Minibinder design against E3 ubiquitin-protein ligase ZNRF1

Target, ZNRF1 from Osteoglossocephalai (possibly a single domain): MWKRIKVGFKCPVCSKSVASNEMEVHFIMCLSKPRLSYNDDVLARDAGECVICLEELQQGDTIARLPCLCIYHKSCIDSWFEINRSCPEHPSD

Starting binder: PGPVELILEQMRIFRRIVDAPASEAQRLLAEIRRIIEARPGLSKVARRMMWNIYYQAKSVVEEKIRLENQ

Computed backbone of the complex, before any changes:
Amino acid sequence: MWKRIKVGFKCPVCSKSVASNEMEVHFIMCLSKPRLSYNDDVLARDAGECVICLEELQQGDTIARLPCLCIYHKSCIDSWFEINRSCPEHPSD
Amino acid sequence: PGPVELILEQMRIFRRIVDAPASEAQRLLAEIRRIIEARPGLSKVARRMMWNIYYQAKSVVEEKIRLENQ
Repeated sequence: MWKRIKVGFKCPVCSKSVASNEMEVHFIMCLSKPRLSYNDDVLARDAGECVICLEELQQGDTIARLPCLCIYHKSCIDSWFEINRSCPEHPSD
Repeated sequence: PGPVELILEQMRIFRRIVDAPASEAQRLLAEIRRIIEARPGLSKVARRMMWNIYYQAKSVVEEKIRLENQ
């Protein structure tokens, strides 16, 4: 009678609510979107913290600069883009 | 198997939780957790995403238990 409950699933890639029976297809479609491009660089001065790993962005680190101007270690953003397609701090882009 | 395949496996189990009674749903929730704990080599990003799925599933299981106890 009421053992079933109404369930939406919040997509961990884009935060959209989807029906539970559509989760896998939605996830695959989210991952088919093109990655954000970024510019490689070598950091000229210490620049605070990489939000992905929570370690310092230090002079000499290989970094990525996203179009939104956020900066991450290159290895961190590449790992992020294995299963994400947008900036960690700007998930709607 | 990479993180995408593991996440898809979690999603398949999540769908089974949705339709299961609370006792089976609790067992299935443990399987979602086990997938994460069996893979210590996952990136922090992948692990965070897989834990997000676990806690969404846990919320569903807790609601099922609450409704069965009314």

All structures and binding effects described here were predicted by computation, not measured in a laboratory.

Step 1. With F14M, V45L and V60L made, binding was predicted to be poorer than for the starting binder. In helix 1, F14 had rested against target V7, F9 and M23, and methionine kept only the last two. In helix 3, leucine lost the contacts V45 had made with target W80 and I83, while L60 still met target V7. Thinner nonpolar packing at two sites may explain the decline.

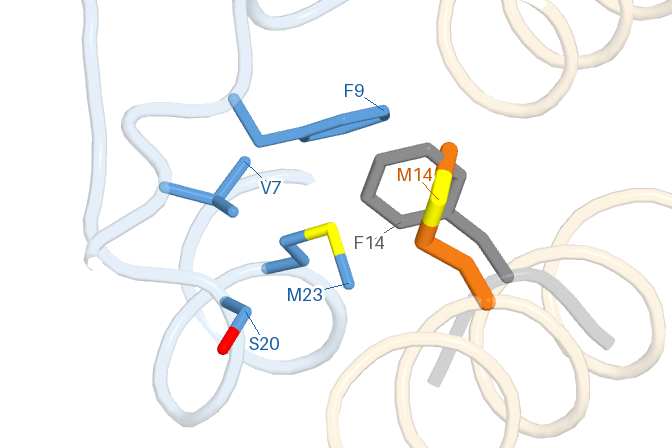
F14M with target V7, F9, S20 and M23; close-ups show the old side chain in gray, the new one in orange and target residues in blue. Here and below, any dashes link polar atoms that lie close in one sampled model; only those that persist from model to model count as bonds in the text.

Step 2. R48K, E63D and E68V were tried, and modelled binding held about steady. Position 48 traded a glancing contact with target W80 for one with I52. The shorter D63 no longer reached target I5, and V68 lost a faint touch on target W2. These helix 3 contacts appeared to contribute little, and the starting binder remained the running best.

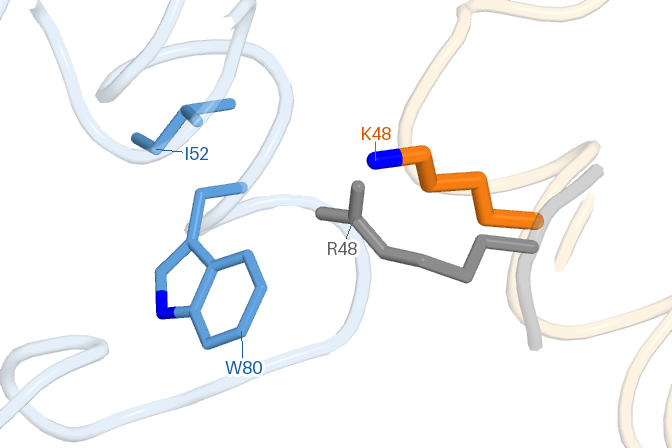
R48K with target I52 and W80.

Step 3. Computationally, the binder carrying V4Y, V18S, E68L and Q70M compared very unfavorably with the running best. V4 and V18, at opposite ends of helix 1, had touched target L31 and V7, while the other two positions had been marginal. No reliable bound arrangement emerged, so the new contacts were unknown. Tyrosine may have been too bulky at position 4, but it was not tested alone.

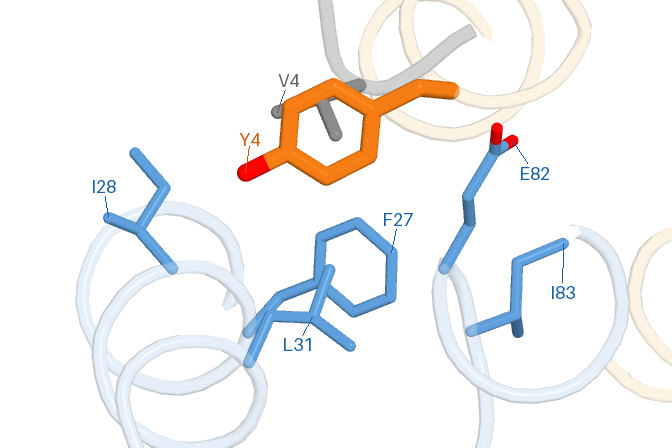
V4Y with target F27, I28, L31, E82 and I83.

Step 4. With M11V, V45P and M49W, the binder's predicted hold on the target loosened. M11 had stretched across target F9, P12, M23, E24 and F27, whereas the short, branched valine reached only M23 and E24. P45 lay against target S79 and W80. W49 kept methionine's partners, target P12, V13 and I83, and added F27 and a hydrogen bond to N84. Those gains apparently did not offset the losses, which included the salt bridge from binder R15 to target E24.

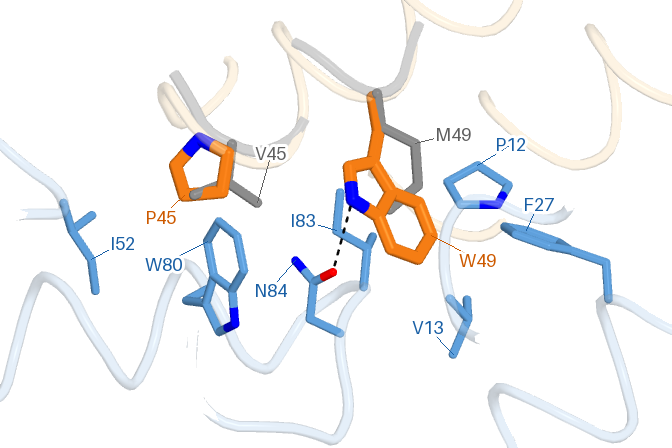
M49W and V45P with target P12, V13, F27, W80, I83 and N84.

Step 5. Once N52S, E63L and Q70L were introduced, the binder became a weaker one in the model. N52 had grazed target K10 and P12, and E63 had lain against target I5, but none of the new residues held a steady contact. Binder V45 also slipped off target I83, and binder I53 off target P12. Losing the I5 contact had been tolerated in step 2, so the cause was unclear.

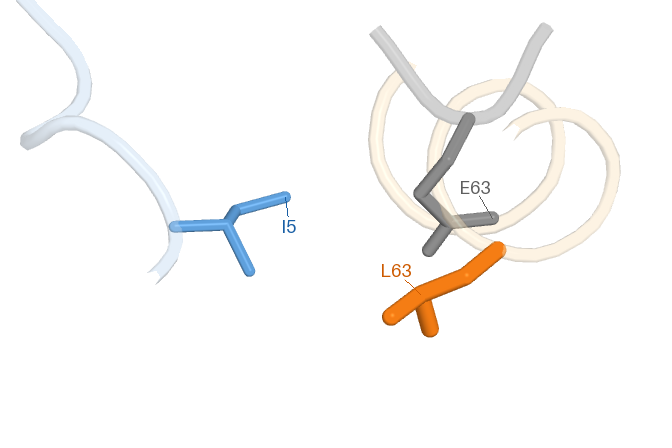
E63L with target I5.

Step 6. With I7M, M11F and N52S made, binding was expected to be far poorer. The model could not place this variant with confidence. Binder I7 and M11, a helical turn apart, had both leaned on target F27. A rigid ring at position 11 might not fit where flexible methionine had, though the other mutations could have contributed.

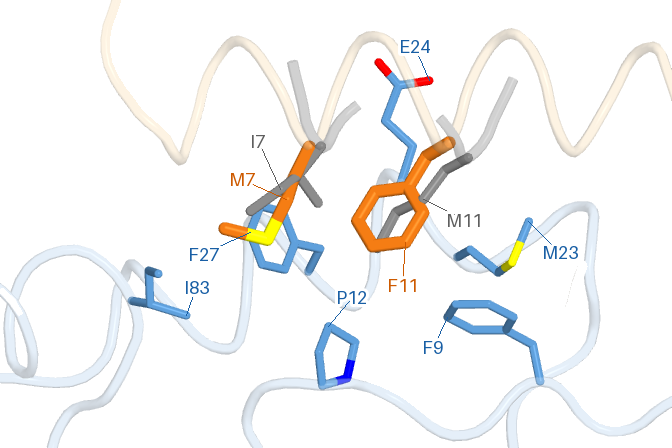
M11F and I7M with target F9, P12, M23, E24, F27 and I83.

Step 7. P3A, I7Y, M11E and L67V were tried, and predicted binding dropped sharply. P3 and L67 had touched target I83 and I5, and no dependable complex showed what replaced these contacts. Glutamate at position 11 would put a negative charge into a mostly nonpolar patch beside target E24, which is also negative. That was a plausible liability, as was the larger ring at position 7.

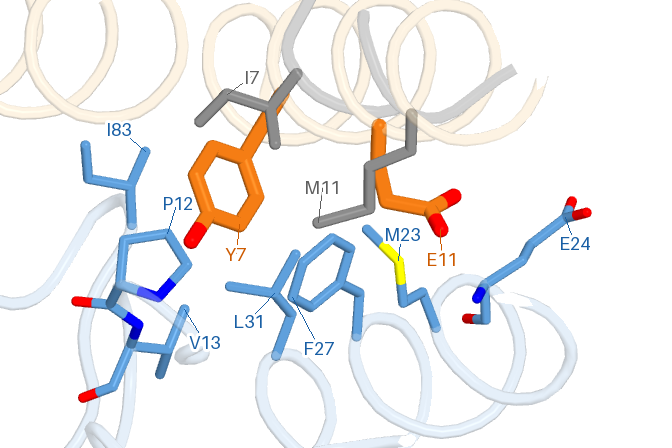
M11E and I7Y with target P12, V13, M23, E24, F27 and I83.

Step 8. Computationally, the binder carrying V4L, V45A and E68W bound comparably to the running best. Position 4 moved from target L31 to F27, and W68 lay against target M1 and W2. Alanine at position 45 still reached target W80 and I83, suggesting that a methyl group was enough there. Binder I7 and M49 each gained a contact while P3 and I53 each lost one, and the mutations were not carried forward.

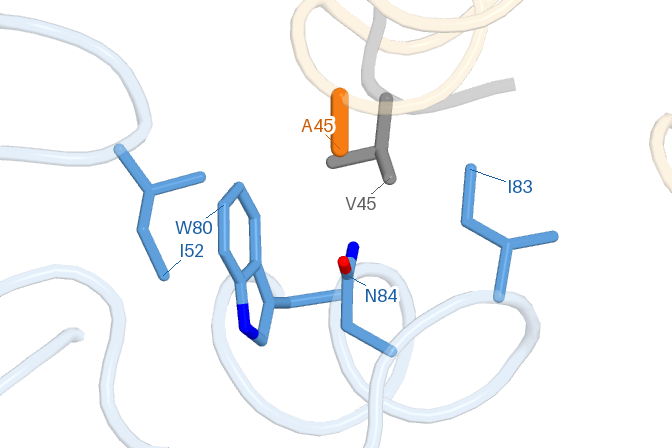
V45A with target I52, W80, I83 and N84.

Step 9. With P3A, R15E, M49I and E63A, the modelled hold on the target loosened. R15 had paired with target E24, but the oppositely charged glutamate hydrogen-bonded to the backbone of target N21 instead. The branched I49 lost target V13, A3 only grazed target I83, and A63 kept target I5. The missing salt bridge and the shorter reach at position 49 were both reasonable explanations.

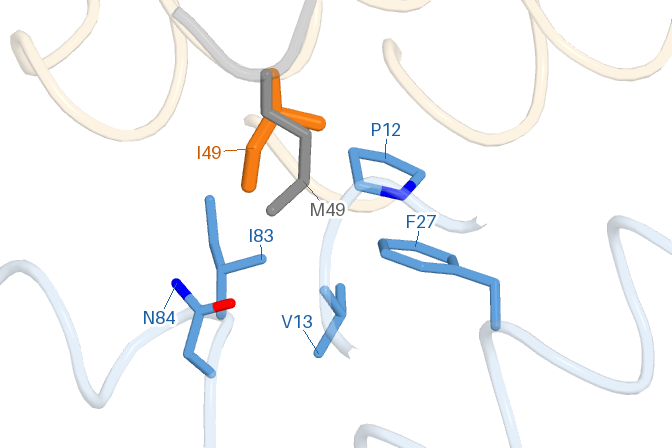
M49I with target P12, V13, F27, I83 and N84.

Step 10. Once R12L, R15K and R48Y were introduced, the binder was predicted to be weaker. K15 preserved the salt bridge to target E24 but lost arginine's contact with target S20. L12 brushed E24 much as R12 had, and Y48 made no steady contact. Keeping a positive charge at position 15 was therefore not enough for this combination, although the small contact changes did not identify a cause.

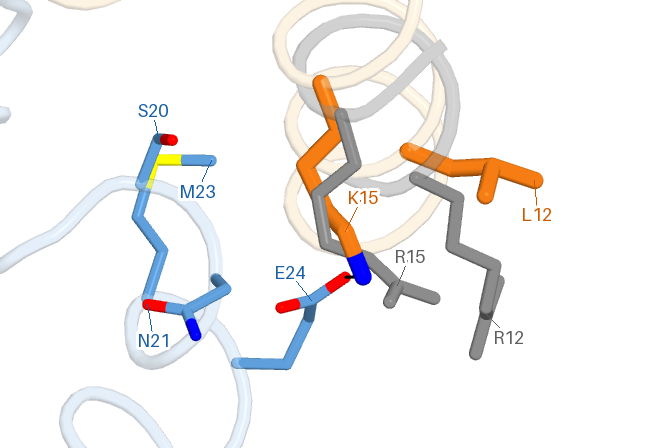
R15K and R12L with target S20, N21, M23 and E24.

Step 11. With V4P, R12S and V18D made, binding was predicted to be better, and this variant became the running best. V18 had offered only a nonpolar contact with target V7. Aspartate instead formed a salt bridge with target K6 and a hydrogen bond to target S20, so this edge of the site seemed to suit a polar partner. P4 kept target L31 and added I83, and proline is generally well tolerated in the first turn of a helix. S12 stayed peripheral. The credit could not be divided among the three.

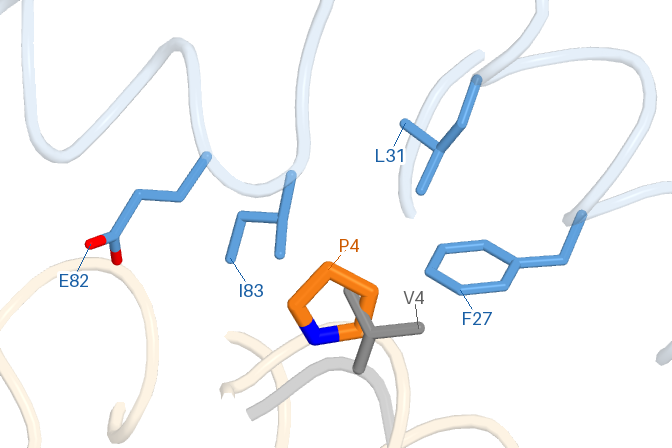
V4P with target F27, L31, E82 and I83.

Step 12. P4K, A20W, Q56R and K64P were tried, and binding fell steeply in the model. No trustworthy complex was obtained. Lysine replaced a residue that had sat on nonpolar target L31 and I83. Arginine replaced Q56, which had lain along target F9 and K10 and hydrogen-bonded to the K10 backbone. A20 and K64 had made no steady contact, but a proline within helix 3 could have disrupted the binder's own fold.

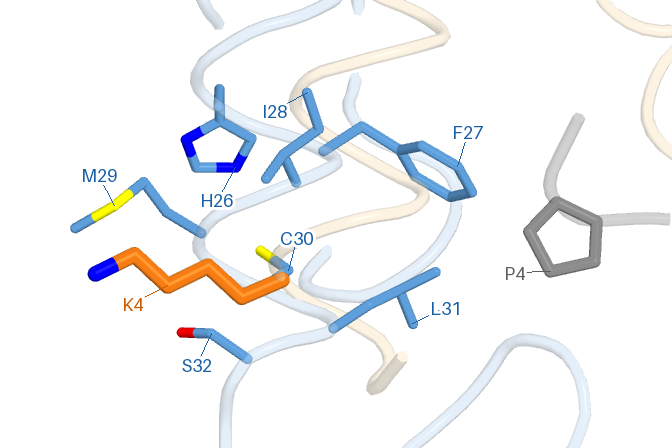
P4K, laid onto the earlier design's pose, with target F27, I28, L31 and S32.

Step 13. Computationally, the binder carrying L6V, D19N and V45A compared favorably with the running best and replaced it. Position 6 stayed off the interface, and N19 gave up a salt bridge that D19 had by then formed with target K6. V45 had touched target S79, W80 and I83, while alanine kept only W80. Binder K44 gained a contact with target C53. The smaller residue may have let helix 3 settle better, but V45A had brought no evident gain in step 8, and the contacts did not readily explain the improvement.

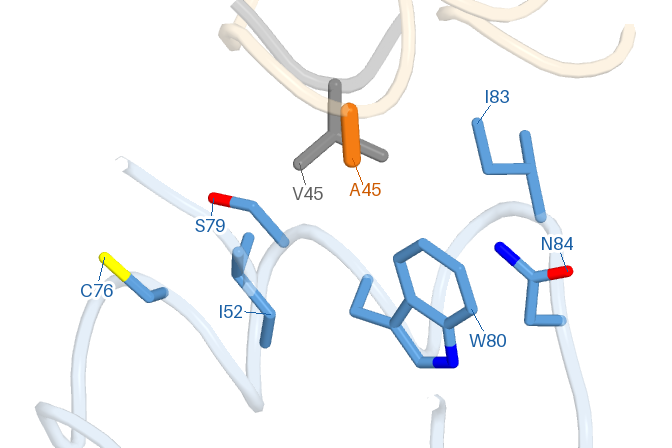
V45A with target I52, C76, S79, W80 and I83.

Step 14. With F14H, D18E and I53F, the predicted hold loosened greatly, leaving no credible bound structure. Binder F14 and I53 had both pressed on target F9, from helices 1 and 3. Histidine made one side of that cluster more polar, and phenylalanine made the other bulkier. The extra carbon of E18 could also have misaligned the bonds D18 had made to target K6 and S20.

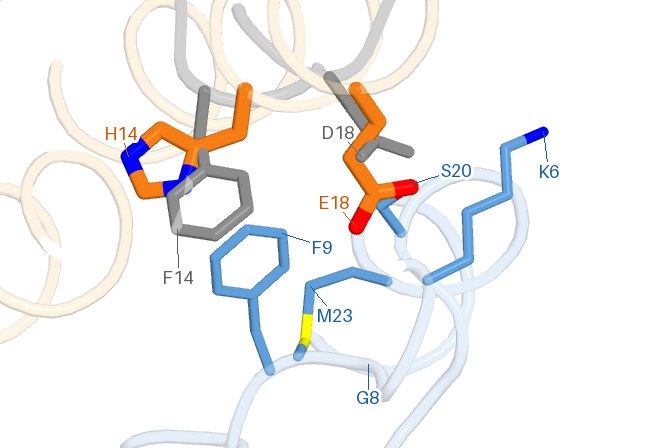
D18E and F14H with target K6, G8, F9, S20 and M23.

Step 15. Once S23K, S43H, Y55N and V60H were introduced, the binder became a tighter one by prediction and took over as the running best. S43, in the loop before helix 3, had only grazed target S79. Histidine reached further, lying against target S79 and I83 and hydrogen-bonding to E82 and the S79 backbone. V60 no longer had a steady contact, whereas H60 hydrogen-bonded to the backbone of target G8. K23 and N55 stayed off the interface, so the histidines, which can both pack and hydrogen-bond, were the likeliest contributors.

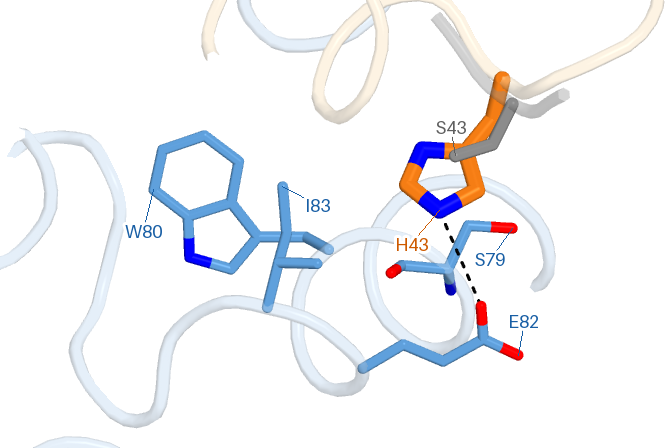
S43H with target S79, W80, E82 and I83.

Step 16. With I7R, M11L and K44T made, binding was expected to be much poorer, and the binder's placement became uncertain. Arginine brought a charge to where I7 had met nonpolar target F27 and I83. Leucine remained hydrophobic but lacked methionine's unbranched reach. Threonine could not reproduce the salt bridge that K44 had by then made with target E55. Any of the three could have mattered.

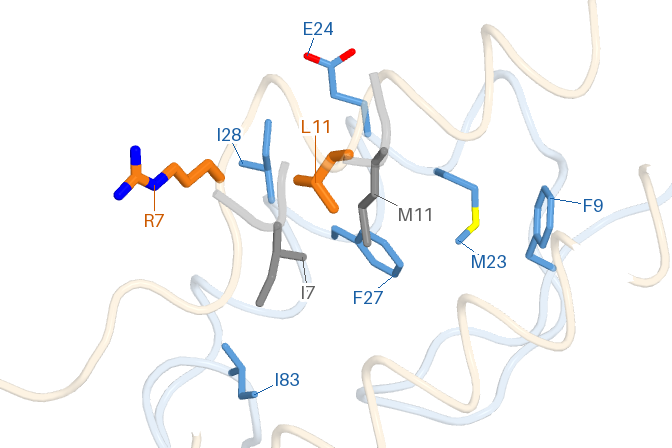
M11L and I7R with target F9, M23, E24, F27 and I83.

Step 17. R15T, R48M and M49W were tried, and modelled binding dropped markedly. T15 hydrogen-bonded to the backbone of target S20 but lost the salt bridge to E24. M48 lost arginine's hydrogen bond to the backbone of target I52. W49 touched the same target residues as methionine, yet binder H43 lost both hydrogen bonds and its contact with target I83. The larger ring may have displaced this end of the binder.

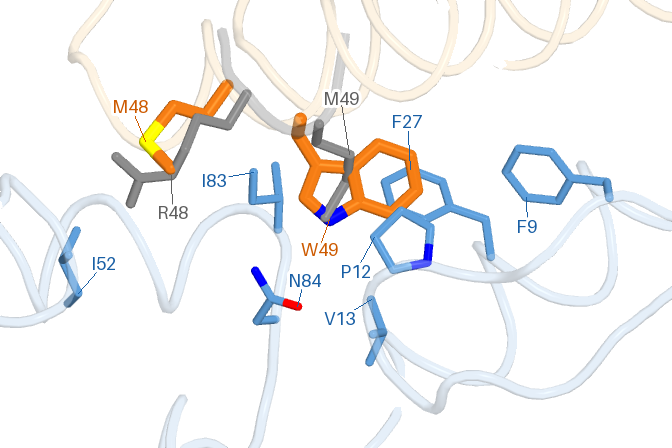
M49W and R48M with target P12, V13, F27, I52, I83 and N84.

The best design overall was the one from step 15: PGPPEVILEQMSIFRRIDNAPAKEAQRLLAEIRRIIEARPGLHKAARRMMWNIYNQAKSHVEEKIRLENQ

It carried V4P, R12S and V18D from step 11, L6V, D19N and V45A from step 13, and S23K, S43H, Y55N and V60H from step 15. It was predicted to bind far better than the starting binder, with a confidently modelled interface.

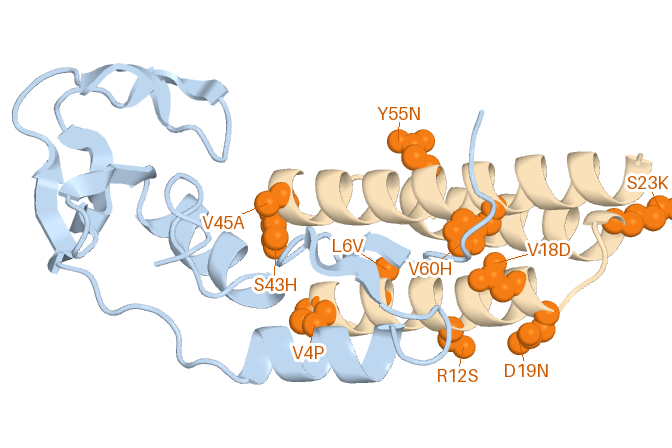
The whole final complex, with the target in pale blue, the binder in pale orange and side chains that differ from the start as orange spheres.

The predictions favored a nonpolar core covering target F9, P12, V13, M23, F27, I28 and I83. Binder I7, L8, M11 and F14 supplied it from helix 1, and M49 and I53 from helix 3. Flexible methionine appeared to suit positions 11 and 49, since every variant replacing either fared worse, though always alongside other mutations. Compact residues were favored at the margins, with proline at position 4 by target I83 and alanine at position 45 by target W80.

Around that core, the predictions favored well-placed polar side chains. Binder R15 and K44 paired with target E24 and E55, D18 hydrogen-bonded to target S20, and H43 to target S79 and E82. Binder R48, Q56 and H60 reached the target backbone at I52, K10 and G8. Binder R66 ended up near the like-charged target R4, a possible weakness that was not tested.

The predictions disfavored combinations that put charges or larger rings into the core, replaced R15, or placed proline within helix 3. Adding hydrophobic residues near the binder's C-terminus brought no predicted gain.